The target is the LpdD-like chaperone-like domain-containing protein.

Target sequence: MIHLEKESGRIRLVLDAYFMGEDIVLLISGGDQPHLGTITAGARLEPIQTVQLQNHKEFYITEEIAVRLRKEFAGNFAICCGTHLDHATKDEIRVLTDMAIQMGKELIEELKQVRL

Starting minibinder sequence: SEYDKLSEERKLGIGMDIMNVVMMRVLFKGANDYDELRANIKEEFKGIVPDDEVDKFFDLAIEAMN

The two are predicted to dock like this:
């Protein structure tokens, strides 16, 4: 299991990654009342598939991570994202989005380091 | 390449991934340097999709937004 945390102002995000054999599942959550909003799944030579729940729009987080993960990781993957900030400003949404994508990039770098 | 062995349906699906990322970055992230964006997309799909196929779907995405 890999665990990453980031915070900026009132925004706190957690990324947990669980191995399922050679495959991986990412859980990205944070803000004040997180709940699952988007799931993106993919594989090396498969089209990416996204499910959005209850009009959630985290697809630009999960799909940005998915494209990058597919390049660097040979296993199948699922990326689950649930974030929420009460009364979020446009800037806070942008910061949260960029933080989540950066956490995905950091996970990918850690995955490269455990290739043995 | 492994991409060349894929069915037309699967190639189209991966091509749609390219188009979707291009459109997301232009529309939601404000990307406006298309030469730089194209180079970044090619790098992200390196080893998965040949560059000429990336160019094809990149151009389709730009056309679709006009």
């Amino acid at each position: 299991m890999i665990h990453l945390e980031k915070e900026s102002g009132r925004i706190r995000l957690v990324l947990d990654a669980y191995f399922m054999g050679e495959d991986i599942v990412l859980l990205i959550s944070g803000g004040d009342q997180p709940h699952l909003g988007t799931i993106t799944a993919g594989a090396r030579l498969e089209p990416i598939q996204t499910v959005q729940l209850q009009n959630h729009k985290e697809f630009y987080i999960t799909e940005e991570i998915a494209v990058r993960l597919r390049k660097e990781f040979a296993g199948n993957f699922a990326i689950c994202c649930g974030t929420h900030l009460d009364h979020a400003t446009k800037d806070e949404i942008r910061v949260l989005t960029d933080m989540a994508i950066q956490m995905g990039k950091e996970l990918i770098e850690e995955l490269k380091q455990v290739r043995l | 390449s492994e991409y060349d062995k894929l069915s037309e349906e699967r190639k189209l699906g991966i091509g749609m991934d390219i188009m979707n990322v291009v459109m997301m970055r232009v529309l939601f992230k404000g990307a406006n340097d298309y030469d730089e964006l194209r180079a970044n997309i090619k790098e992200e799909f390196k080893g998965i999709v040949p560059d000429d196929e990336v160019d094809k779907f990149f151009d389709l995405a730009i056309e679709a937004m006009n």

Every structure and effect described here comes from computational prediction, not measurement.

Problem: Binder I14, in helix 1, rests against target loop residues L45 and P47. What happens to binding with I14L?

Solution: Predicted binding improves. L14 keeps both contacts and adds target E46, so leucine's shape may fit this loop better. This design becomes the baseline, the best so far, on which substitutions are made.

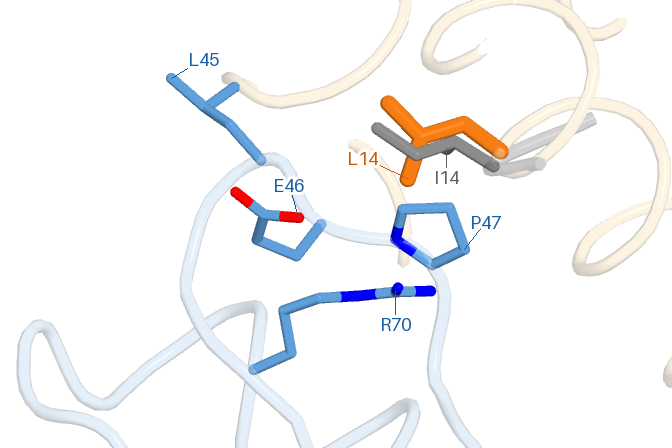
I14L beside target L45, E46, P47 and R70, with the old side chain gray, the new one orange and target residues blue. Throughout, dashed lines are the polar contacts of just the one model drawn; the text counts only contacts that most of the models share.

Problem: Binder V21, in helix 1, grazes target E64. Does V21N strengthen binding?

Solution: No, predicted binding gets much weaker, and the binder cannot be placed reliably. A polar amide probably suits this spot near target V67 poorly.

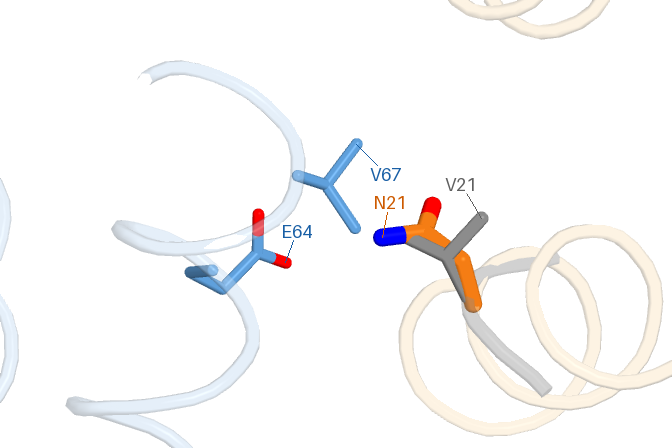
V21N overlaid on the earlier pose, with target E64 and V67.

Problem: Binder F45, in helix 2, lies against target V67. Would F45I bind better or worse than the baseline?

Solution: Far worse, by prediction. I45 loses V67 and only brushes target R70. The larger ring may fill space that supports this part of the binder.

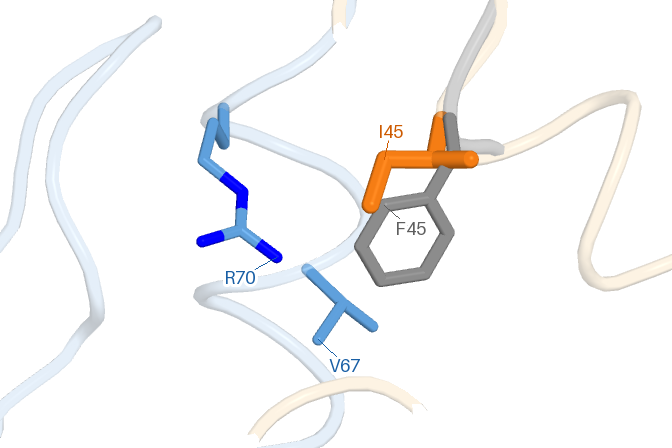
F45I with target V67 and R70.

Problem: In binder helix 1, N20 hydrogen-bonds to target E63, R25 forms a salt bridge with target E64, and K29 grazes target E64 and I101. Do N20E, R25L and K29F together compromise recognition?

Solution: Yes, predicted recognition suffers badly, leaving no dependable pose. Adding an acid and removing two positive charges beside an acidic target helix is a plausible cause.

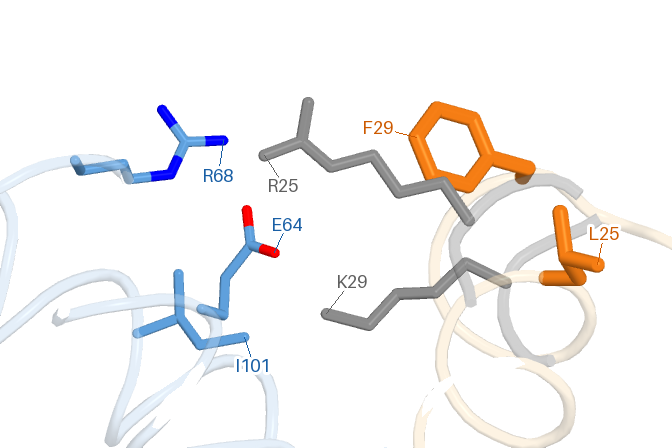
K29F and R25L with target E64, R68 and I101.

Problem: Binder loop residue L6 brushes target L45, R25 pairs with target E64, and E44 in helix 2 contacts target V67 and R68. Is a design with L6Y, R25S and E44R a better one to order?

Solution: No, predicted binding drops sharply, and the binder's placement is uncertain. Two salt bridges can no longer form, and the new arginine may repel target R68, but these effects are not separated.

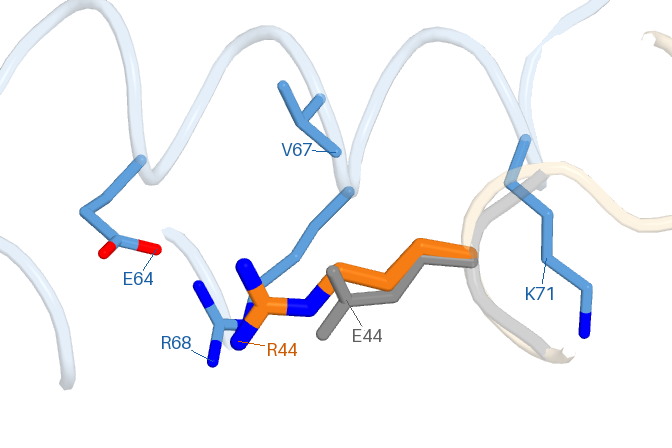
E44R overlaid on the earlier pose, with target E64, V67, R68 and K71.

Problem: Binder F28, in helix 1, sits against target Y60. What happens if we go with F28M?

Solution: Predicted binding is roughly unchanged, so the baseline keeps F28. M28 touches target F59 and Y60, suggesting that a flexible hydrophobic chain can stand in for the ring.

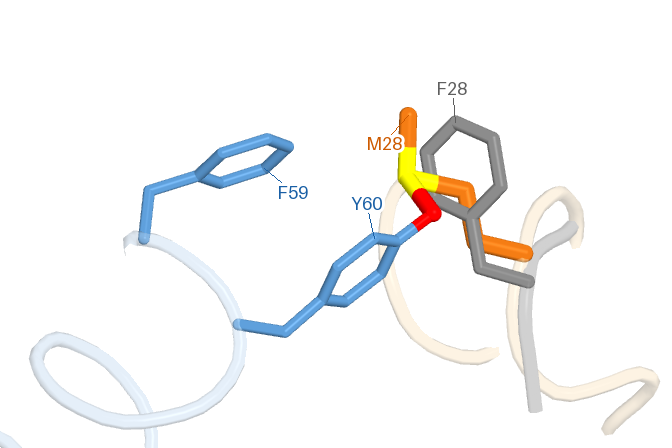
F28M with target F59 and Y60.

Problem: Binder N20 hydrogen-bonds to target E63, and binder loop residue I48 contacts target L45 and R70. Do N20S and I48V strengthen binding?

Solution: No, modelled binding gets weaker. Both smaller residues keep the same partners, so the contacts offer no clear explanation.

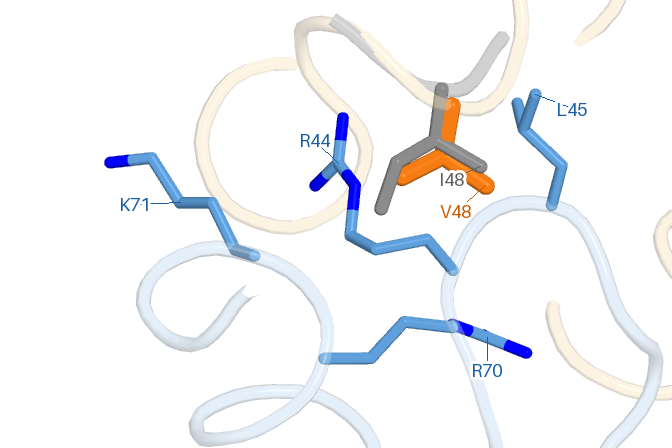
Binder I48V with target R44, L45, R70 and K71.

Problem: Binder F28 meets target Y60, K29 skims target E64 and I101, and F45 meets target V67. Would F28G, K29E and F45L together bind better or worse than the baseline?

Solution: The prediction is far worse, with no reliable pose. Losing two aromatic rings and adding an acid near target E64 could each contribute.

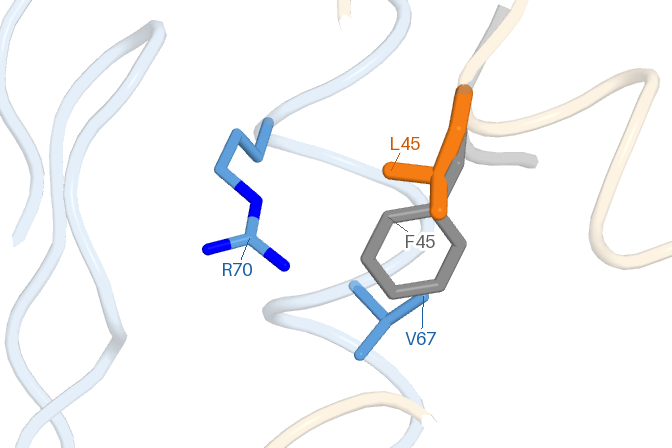
F45L overlaid on the earlier pose, with target V67 and R70.

Problem: E2, in the binder's opening loop, leans on target L45. Does E2W compromise recognition?

Solution: Yes, predicted recognition falls steeply. W2 still touches L45, but binder L14 loses that contact and N20 loses its hydrogen bond to target E63. The bulky ring may shift how helix 1 sits.

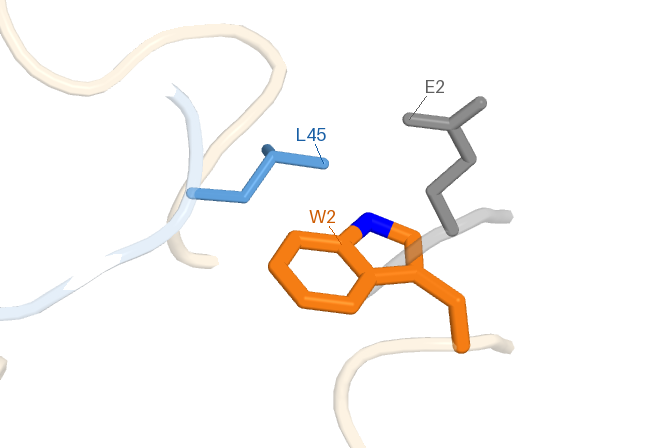
E2W with target L45.

Problem: Binder L6 brushes target L45, while binder E44 touches target V67 and forms a salt bridge with target R68. Is a design with L6S and E44T a better one to order?

Solution: Yes, predicted binding improves, and both substitutions join the baseline. S6 has no steady contact, and T44 keeps V67 without the salt bridge. Binder V21 now meets V67 as F45 leaves it, and binder E43 and G47 gain backbone hydrogen bonds to target K71 and R44. A compact, neutral threonine may let this region settle better, though it is not tested alone.

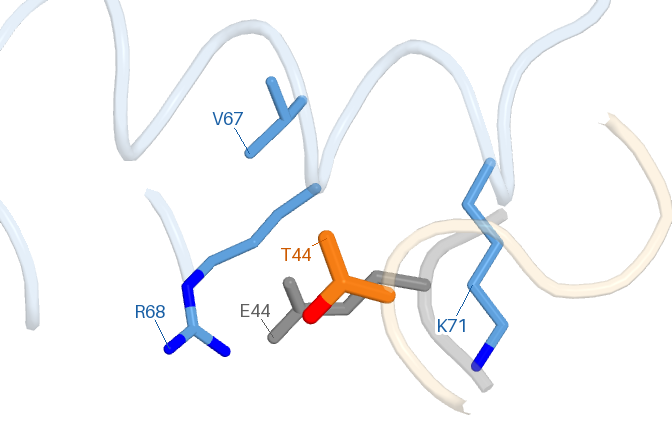
E44T with target V67, R68 and K71.

Problem: Binder L14 covers target L45, E46 and P47. Nearby D17 touches target P47, hydrogen-bonds to the backbone of target I48 and pairs with target R70. What happens with L14F and D17E?

Solution: Predicted binding gets much weaker. E17 keeps both polar links but trades P47 for packing against target I48 and V67, while F14 loses L45. Two larger side chains may crowd the target loop.

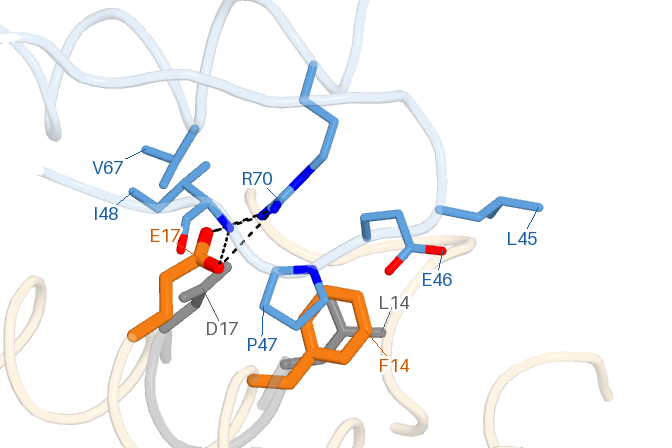
D17E and L14F with target L45, E46, P47, I48, V67 and R70.

Problem: Binder S6 has no steady partner, M24 in helix 1 contacts target F59, Y60 and E63, and K29 forms a salt bridge with target D98. Do S6L, M24A and K29G strengthen binding?

Solution: Yes, computed binding strengthens, and all three enter the baseline. L6 again brushes target L45, A24 keeps only Y60, and G29 grazes Y60. Binder R25 gains packing against target E64, F28 against target F59, and binder I48 against target R44. Less bulk may let helix 1 sit closer, although no single substitution can take the credit.

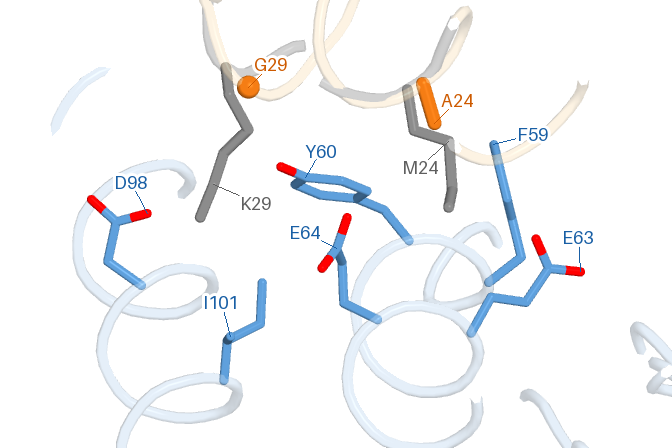
M24A and K29G with target F59, Y60, E63, E64, D98 and I101.

Problem: Binder E2 touches target L45, and L14 covers target L45, E46 and P47. Do E2A and L14Y compromise recognition?

Solution: Yes, severely in the prediction, which finds no trustworthy pose. As with phenylalanine, a ring at position 14 may be too large, though E2A could also matter.

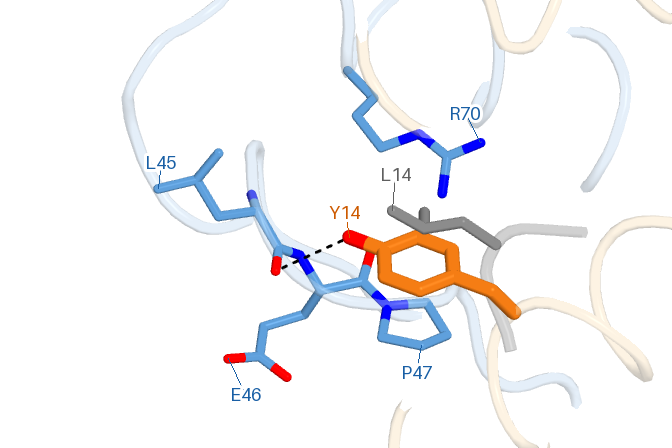
L14Y with target L45, E46, P47 and R70.

Problem: Binder L14 lies on target L45, E46 and P47, and binder I48 on target R44 and L45. Would L14D with I48D bind better or worse than the baseline?

Solution: Expected binding is far worse, and the binder has no settled placement. Two charges replace the hydrophobic groups around L45, probably removing packing and perhaps repelling target E46.

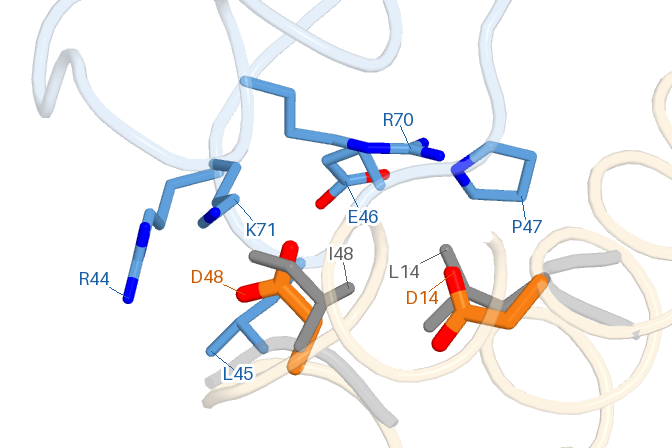
Binder L14D and I48D overlaid on the earlier pose, with target R44, L45, E46, P47, R70 and K71.

Problem: Binder A24 touches target Y60, T44 touches target V67, and R38 in helix 2 has no steady target contact. Is a design with A24M, R38K and T44E a better one to order?

Solution: No, predicted binding drops. M24 adds target E63 and E64, E44 keeps V67, and K38 still has no partner, but binder E43 and G47 lose their backbone hydrogen bonds to the target. This fits a preference for small residues at 24, 44 or both.

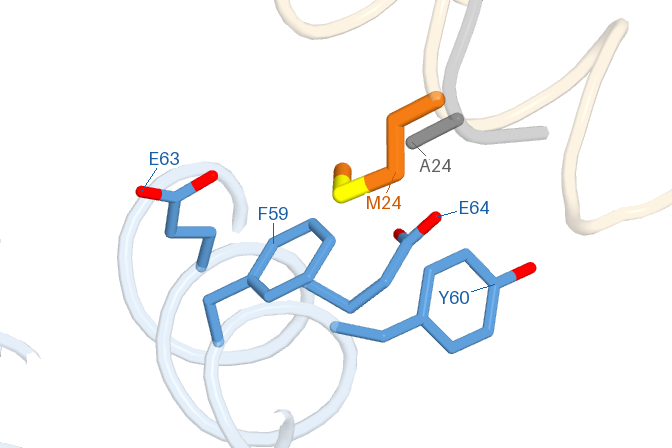
A24M with target F59, Y60, E63 and E64.

Problem: In binder helix 1, R10 forms a salt bridge with target E46, and V21 rests on target V67. What happens with R10P and V21E?

Solution: Modelled binding gets much weaker. P10 loses the salt bridge, only skims target P47 and may distort the helix. E21 keeps V67 and pairs with target R68, but sits near target E64, whose like charge may offset that gain.

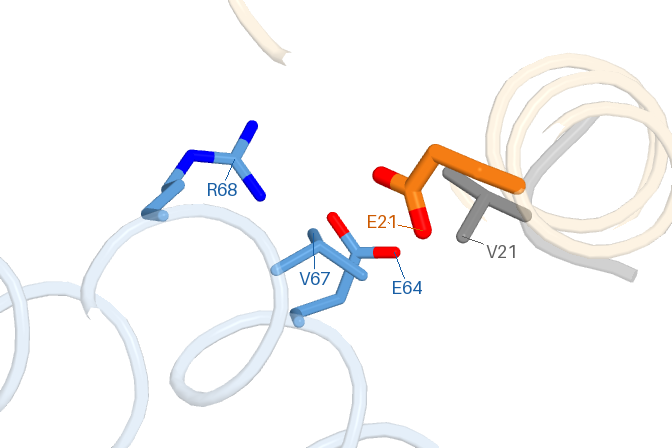
V21E with target E64, V67 and R68.

Problem: Binder L6 grazes target L45, R25 pairs with target E64 close to R68, and F28 covers target F59 and Y60. Do L6F, R25K and F28D strengthen binding?

Solution: No, predicted binding is far weaker, with no reliable pose. Aspartate facing two aromatic rings is a likely cause, though the other substitutions may contribute.

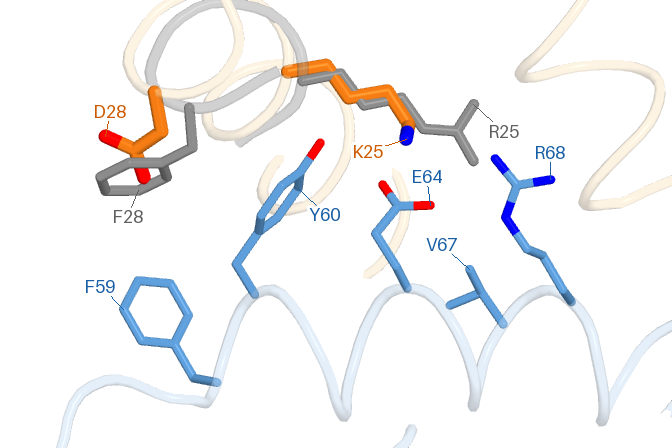
R25K and F28D overlaid on the earlier pose, with target F59, Y60, E64, V67 and R68.

The best design of the series carries I14L, M24A, K29G and E44T. It is predicted to bind far better than the start, with a confidently modelled interface.

Final sequence: SEYDKLSEERKLGLGMDIMNVVMARVLFGGANDYDELRANIKETFKGIVPDDEVDKFFDLAIEAMN

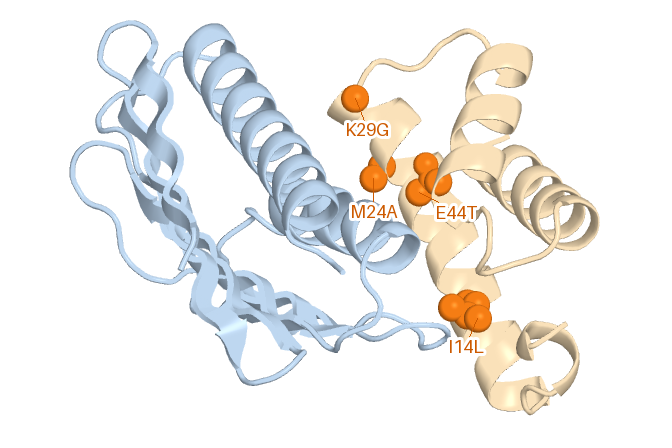
The final complex, with the target pale blue, the binder pale orange and side chains that differ from the start as orange spheres.

Against the target loop from R44 to I48, the predictions favor medium-sized aliphatic side chains, binder L14 and I48. Charged residues flank them: binder R10 pairs with target E46, and D17 links target R70 with the loop's backbone. Along the target helix, they favor V21 and T44 on target V67, positive R25 at target E64, and phenylalanine or methionine at 28 over target F59 and Y60. Small residues at binder 24 and 29 and a retained F45 complete the pattern.

The predictions disfavor rings or charge at binder 14, polar residues at 21, tryptophan at 2, and loss of the hydrophobic side chain at 28 or 48. Many of these preferences rest on combined substitutions, so they are less certain for any one position.